Client: What is the target?

Consultant: It is a cupin type-2 domain-containing protein, possibly just one domain of it.

Client: Here is the target sequence: MEQERRRIRMPNKEVFPKGSQAVANFTGAAFVNMLVPDGSGTYNCQVYDVIFEPGCRNDWHSHPGGQILLCTDGIGYYQEKDQPARRLQRGDVVEIPPQVEHWHGAAPDSSFTHIGISPNTRKGGATWLLPVTDEEYQQATGGNNHV

And here is the starting minibinder: PKDVRNYTPAEREVYRRALIRLQAIYQKRGASPEGLRRMRAALQEYVDAGEIESPEQAEHTLERFLANVGQPT

Structure prediction before any mutation:
């Protein structure tokens, strides 16, 4: 009976409770937990935890104040417009400059979880553009990062 | 309304450029989030109705739409 190691191989991977399912700006299912909504304007910064189901990604978008991703679980992809995609995993940090058009989301065969930080919120919210098409997504993720 | 995922390259470019311009208008004028959603819906109807087959038509379509959005309704 080799069950003791197997009992602990799947620790509770949620750092924060799963949030509400996003109703717009995603292809597939994603869940957003707004950790710091900054309703009072104290911080000029929002902090949120996002869980993407496999194949799920947000639309092309930009942030006037920039965005930071702290990847905490699973495998994801991040792509700036006109650039190759970058594969993301636990421990990766993405600093997204203001006004850079990009998307991010889960790999086709893995969920993906990150903390998101929207700094400089006085500059306005995200500019949501078009959905990432299946063709764009497959081109970004189909190369498989074997290296 | 069409699924934007099925837009032609010309339609996607018109829609993308217009979304950037609408967001800029929204930020400058202080339009509500609901106002922005309504303007995005009107934009999609305009693109869906347009017979956009080229980048040149995309530019003309965008300018016509933005001229209408600049008017109070």
């Amino acid at each position: 009976m080799e069950q003791e190691r197997r009992r602990i191989r799947m620790p509770n991977k949620e750092v924060f409770p799963k949030g509400s399912q996003a109703v717009a700006n995603f292809t597939g299912a994603a869940f957003v937990n707004m950790l710091v909504p900054d309703g009072s304007g104290t911080y000029n910064c929002q902090v949120y935890d996002v869980i993407f189901e496999p194949g799920c990604r947000n639309d092309w978008h930009s942030h006037p104040g920039g965005q930071i991703l702290l990847c905490t679980d699973g495998i994801g992809y991040y792509q700036e417009k006109d650039q190759p995609a970058r594969r993301l995993q636990r421990g990766d940090v993405v600093e997204i400059p203001p006004q850079v058009e990009h998307w991010h989301g889960a790999a086709p065969d893995s969920s993906f979880t990150h903390i998101g930080i929207s700094p400089n919120t006085r500059k306005g919210g995200a500019t949501w553009l078009l959905p990432v098409t299946d063709e764009e997504y497959q081109q970004a993720t189909g190369g498989n990062n074997h290296v | 309304p069409k699924d934007v995922r099925n837009y032609t390259p010309a339609e996607r470019e018109v829609y993308r450029r217009a979304l950037i311009r609408l967001q800029a208008i929204y930020q400058k004028r202080g339009a509500s989030p609901e106002g922005l959603r309504r303007m995005r819906a009107a934009l999609q109807e305009y693109v869906d109705a347009g017979e956009i087959e080229s980048p040149e038509q995309a530019e003309h379509t965008l300018e016509r739409f933005l001229a209408n959005v600049g008017q109070p309704t």

Where does it sit?

Consultant: Its first helix lies along the target strand from T127 to L130, with the target's P131, E101 and E136 nearby. All structures and outcomes here are computed, so any statement about binding is a prediction from a modeled interface.

Client: The first round swaps binder residues in the opening loop and helix 1: V4Q/R5S/R16E.

Consultant: A large loss is predicted, with no reliable pose. V4 and R5 originally rest on target P131, and R5 hydrogen-bonds to target T27. R16 pairs with target E101, which glutamate would probably repel.

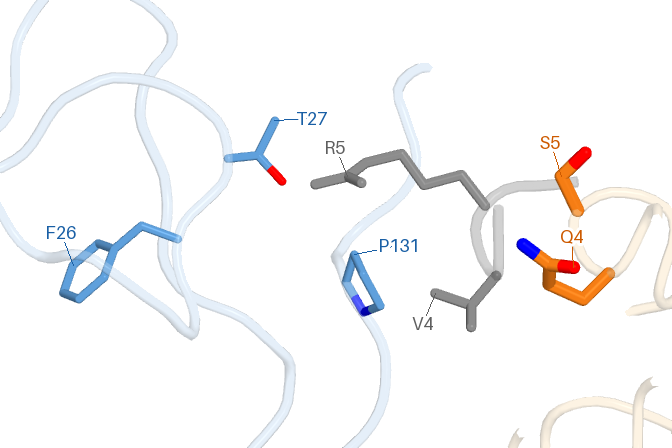
V4Q and R5S near target T27 and P131, overlaid on the earlier pose, with old side chains gray, new ones orange and target residues blue. These views use one predicted model apiece and draw its polar contacts as dashes; only those that persist from model to model count as bonds in the text.

Client: What about V4I/R12H/R40Y, reaching into helices 1 and 2?

Consultant: It underperforms badly in silico and cannot be placed confidently. Histidine is unlikely to replace R12's salt bridge to target E136, and R40's hydrogen bond to the target's W128 backbone is also at stake.

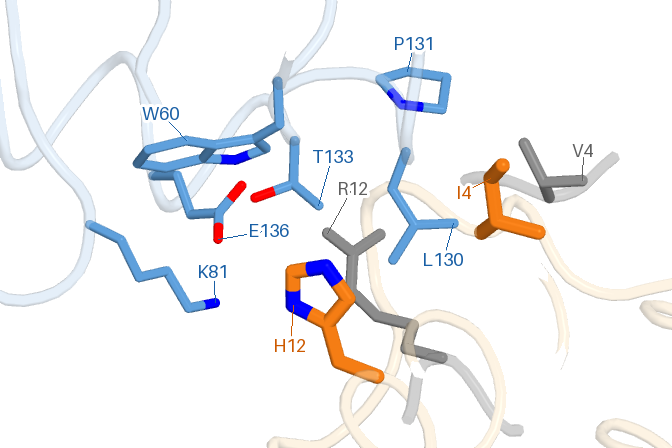
R12H and V4I with target L130, P131 and E136.

Client: And Y15F/Q27M/R40K, in those same helices?

Consultant: Predicted binding is essentially unchanged, so the start remains the current lead. F15 still covers target L130, suggesting the tyrosine hydroxyl is dispensable. M27 gives up a hydrogen bond to the target's K123 backbone and K40 loses steady contact, so neither original contact looks essential.

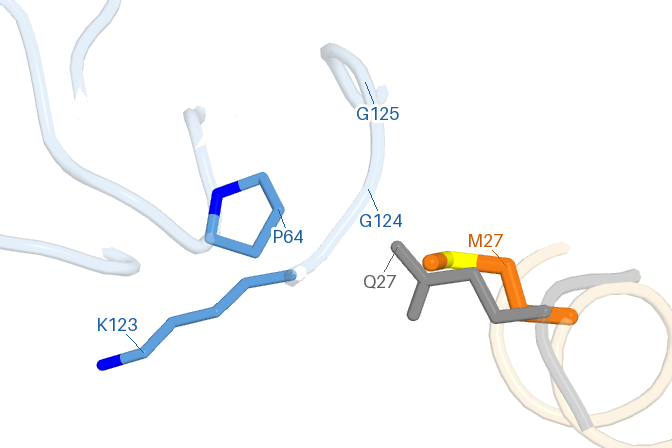
Q27M beside target K123 and G124.

Client: What does H60F/T61I/N68R do in helix 3?

Consultant: It brings a large predicted gain and becomes the current lead. N68 had no lasting contact, whereas R68 hydrogen-bonds to target N25 and the L129 backbone, lies against W128 and forms a salt bridge with D59. The binder's T73 also engages target Y48, H63 and W128, while R40 loses its hydrogen bond. R68 is a plausible contributor, but F60 and I61, without steady target contact, could help indirectly.

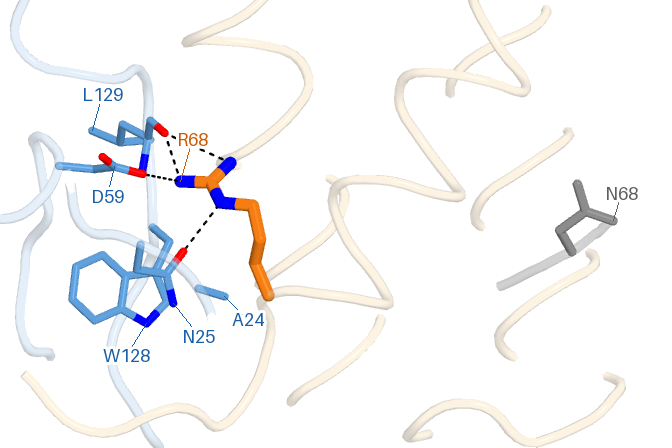
N68R among target N25, D59, W128 and L129, with the old binder overlaid on the new pose.

Client: Next is I20Q/Q23S/R68Y, across helices 1 and 3.

Consultant: This is predicted to bind much more weakly. Y68 leans on target A24 and N25 without arginine's polar bonds, and Q20 trades packing on target L129 for a hydrogen bond to E101. New links from S23 to target T127 and R64 to target D59 apparently cannot compensate.

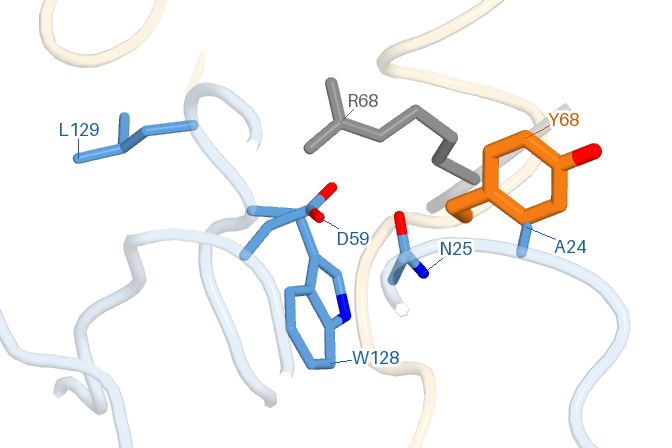
R68Y near target A24, N25 and D59.

Client: How about Y7M/P72S/T73R, in the end loops?

Consultant: Those swaps are expected to hurt greatly, leaving no dependable pose. Y7 has no steady contact, but P72 rests on target V32 and T73 hydrogen-bonds to target Y48 and Q67. Serine may loosen the tail, and arginine may crowd it.

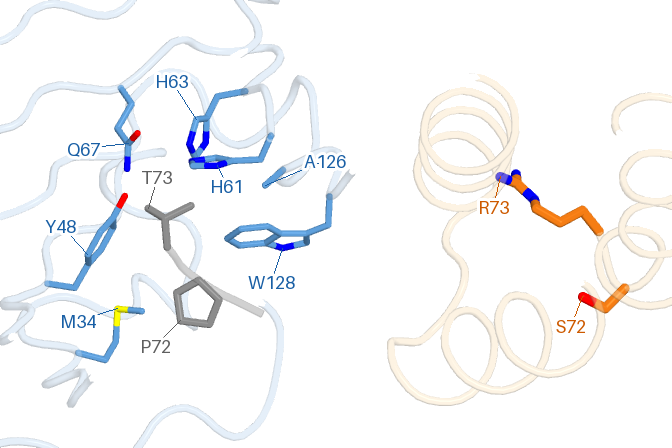
T73R and P72S near target Y48, H63 and Q67, overlaid on the earlier pose.

Client: And Y15R/I20Y/R68E?

Consultant: The prediction is a heavy loss, although R15 still touches target L130 and Y20 adds hydrogen bonds to target S62 and E101. E68 merely packs against target N25. Putting a negative charge near the target's D59 is a likely penalty.

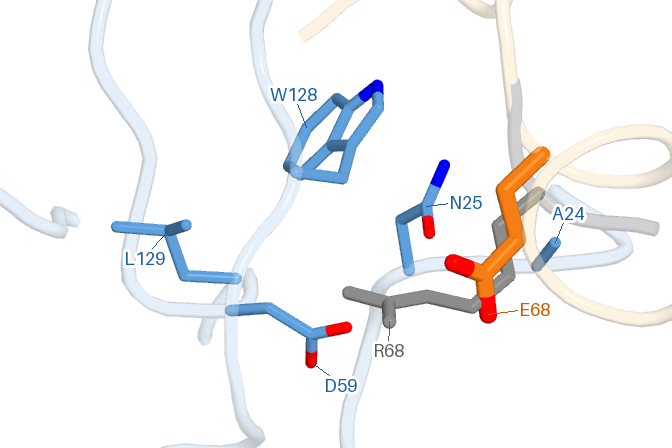
R68E near target N25, D59 and W128.

Client: What happens with R16L/L19I/R68W?

Consultant: It falls far behind in silico, with no trustworthy pose. Nonpolar replacements cannot make the salt bridges from R16 to target E101 and R68 to target D59. Isoleucine also reshapes the side chain meeting target L129.

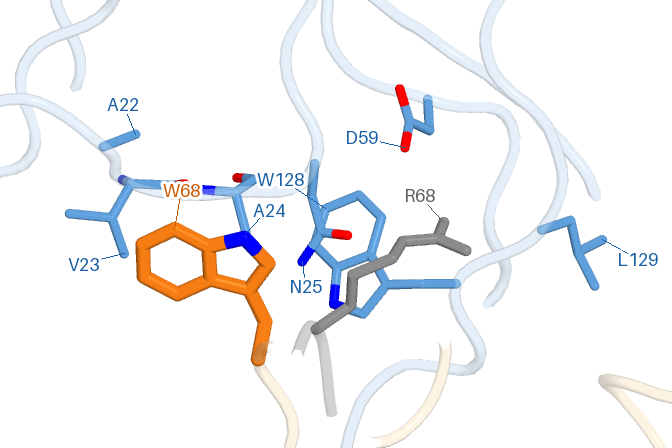
R68W near target N25, D59 and W128, overlaid on the earlier pose.

Client: What about R12A/Q27K/R64K?

Consultant: Much weaker binding is predicted, and placement is uncertain. Q27 and helix 3's R64 only graze the target in the current lead. R12 packs on target L130, bonds to the P131 backbone and pairs with E136, so trimming it to alanine is the likeliest cause.

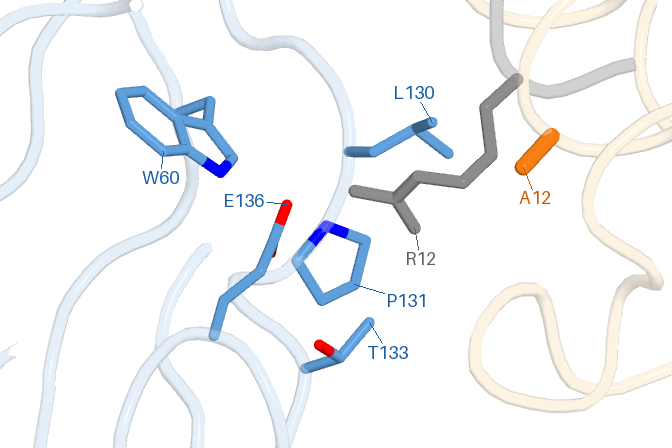
R12A with target L130, P131 and E136.

Client: And I20W/Q23D/R64K?

Consultant: It underperforms severely in silico, without a settled pose. I20 sits against target L129 and Q23 against target T127. Tryptophan may fit poorly there, and aspartate brings a shorter, charged side chain to an uncharged partner.

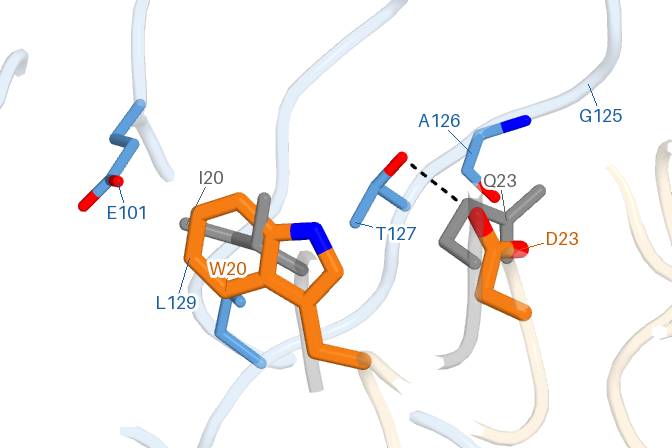
I20W and Q23D near target E101, T127 and L129.

Client: How does R12L/Q27Y/R64K fare?

Consultant: It shows a large predicted loss. Y27 gains packing on target G124 and a hydrogen bond to the G125 backbone, while K64 makes no steady contact and R16 leaves target L129. L12 keeps target L130 but loses arginine's polar bonds, suggesting that packing alone is insufficient there.

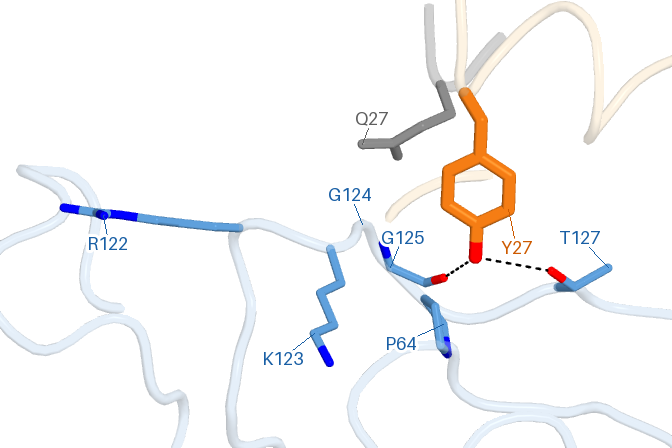
Q27Y beside target G124 and G125.

Client: What about Q57G/A67V/R68S, in helix 3?

Consultant: It plainly outperforms the current lead in silico and takes its place. S68 keeps the hydrogen bonds to target N25 and packing on W128, but gives up D59 and the L129 backbone. The binder's R64 now pairs with target D59, and T73 loses its hydrogen bond to target Y48. Position 57 stays out of steady contact and position 67 only brushes target A24, so the contacts don't readily explain the gain.

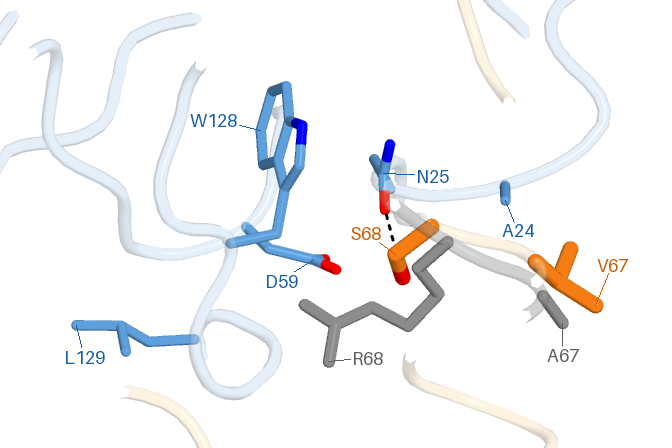
R68S and A67V near target A24, N25 and W128.

Client: Back in helix 1, L19Y/I20V/Q27L?

Consultant: This is expected to hurt substantially, and no convincing pose emerges. L19 covers target L129 and L130, with I20 also on L129. Enlarging one and shrinking the other may spoil that hydrophobic fit, while L27 cannot make glutamine's bond to target K123.

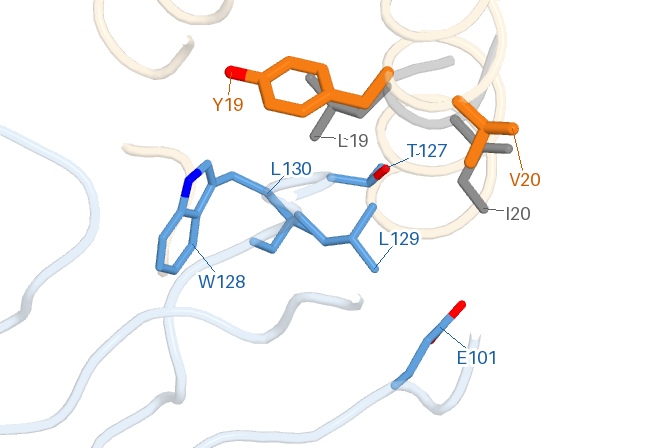
L19Y and I20V against target L129 and L130.

Client: And R12L/R64L/T73F?

Consultant: Predicted binding drops sharply, with the pose unresolved. The leucines remove salt bridges to target E136 and D59, and phenylalanine adds bulk where T73 meets target Y48.

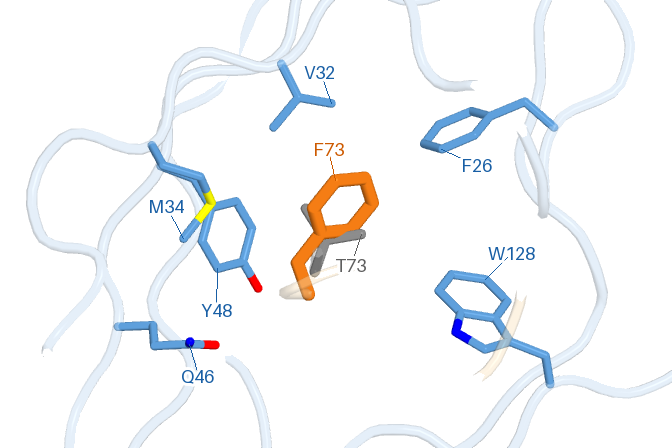
T73F near target M34, Y48 and W128.

Client: What does R12E/Q23S/Q27L give?

Consultant: It gives a steep predicted loss. E12 and S23 still touch target L130 and T127, respectively, but the bonds to target P131, E136 and K123 vanish, and R16 slips off target L129. Glutamate near the target's E136 probably adds repulsion.

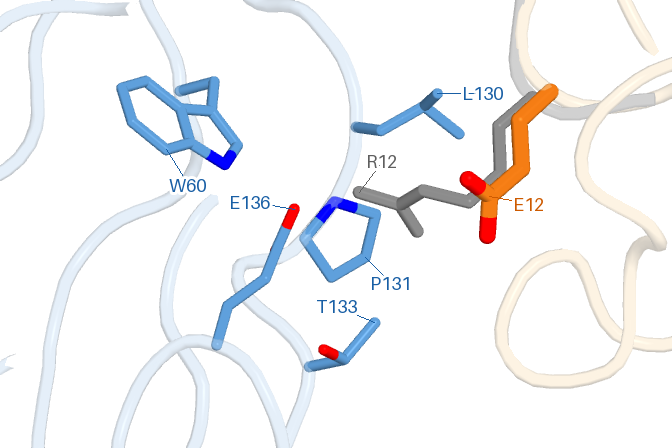
R12E with target L130, P131 and E136.

Client: How about L19Y/Q71R/P72E, in helix 1 and the tail?

Consultant: It is predicted to bind far more weakly and has no reliable placement. Tyrosine may again crowd target L129 and L130. Charges also replace P72, now resting on target M34, and Q71, which skims the target loop around A24, so the cause is unclear.

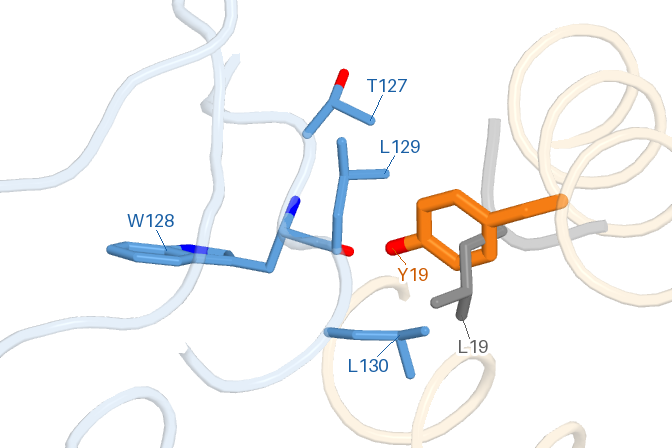
L19Y near target L129 and L130, overlaid on the earlier pose.

Client: And R5F/L19V/R64H?

Consultant: It underperforms by a wide margin in silico. F5 stays on target P131 but loses the hydrogen bond to T27. The smaller V19 keeps target L129 but not L130, and I20 loses L129. H64 lets go of target D59 and P131.

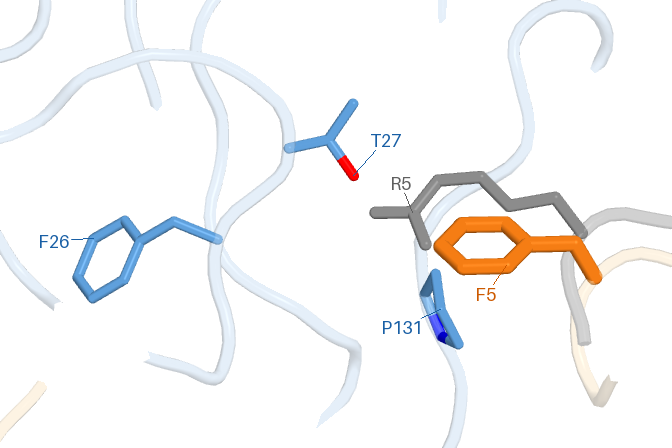
R5F beside target T27 and P131.

Client: Which design comes out best?

Consultant: The one from round twelve, carrying Q57G/H60F/T61I/A67V/N68S relative to the start. It has a confident modeled interface and is predicted to bind much more tightly than the start.

Its sequence is: PKDVRNYTPAEREVYRRALIRLQAIYQKRGASPEGLRRMRAALQEYVDAGEIESPEGAEFILERFLVSVGQPT

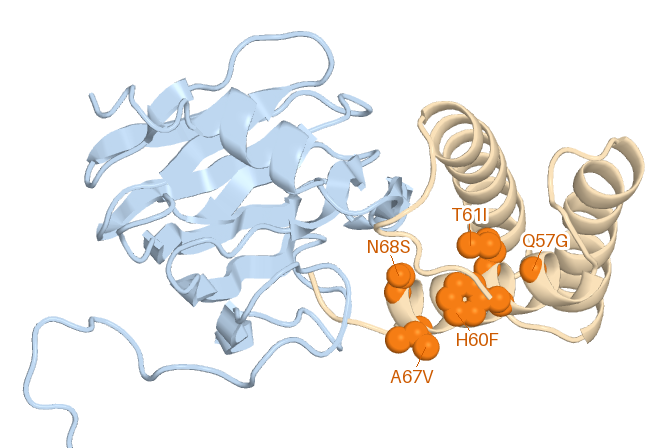
The whole final complex, with the target pale blue, the binder pale orange and side chains that differ from the start as orange spheres.

Client: So what does this target want from a binder?

Consultant: The predictions favor a hydrophobic face on target L129 and L130, supplied by binder L19, I20 and an aromatic ring at 15, with Q23 against target T127. Around it they favor arginines: R12 for target E136, R16 for E101, R64 for D59 and R5 for T27. Binder position 68 does best with serine or arginine hydrogen-bonding to target N25, and the tail's P72 and T73 fit against target M34 and Y48.

They disfavor replacing R12, resizing residues 19 and 20, aromatics at 68, and acids at 12, 16 or 68, near the target's own acids. Every round changes several residues together, so these single-position preferences remain inferences.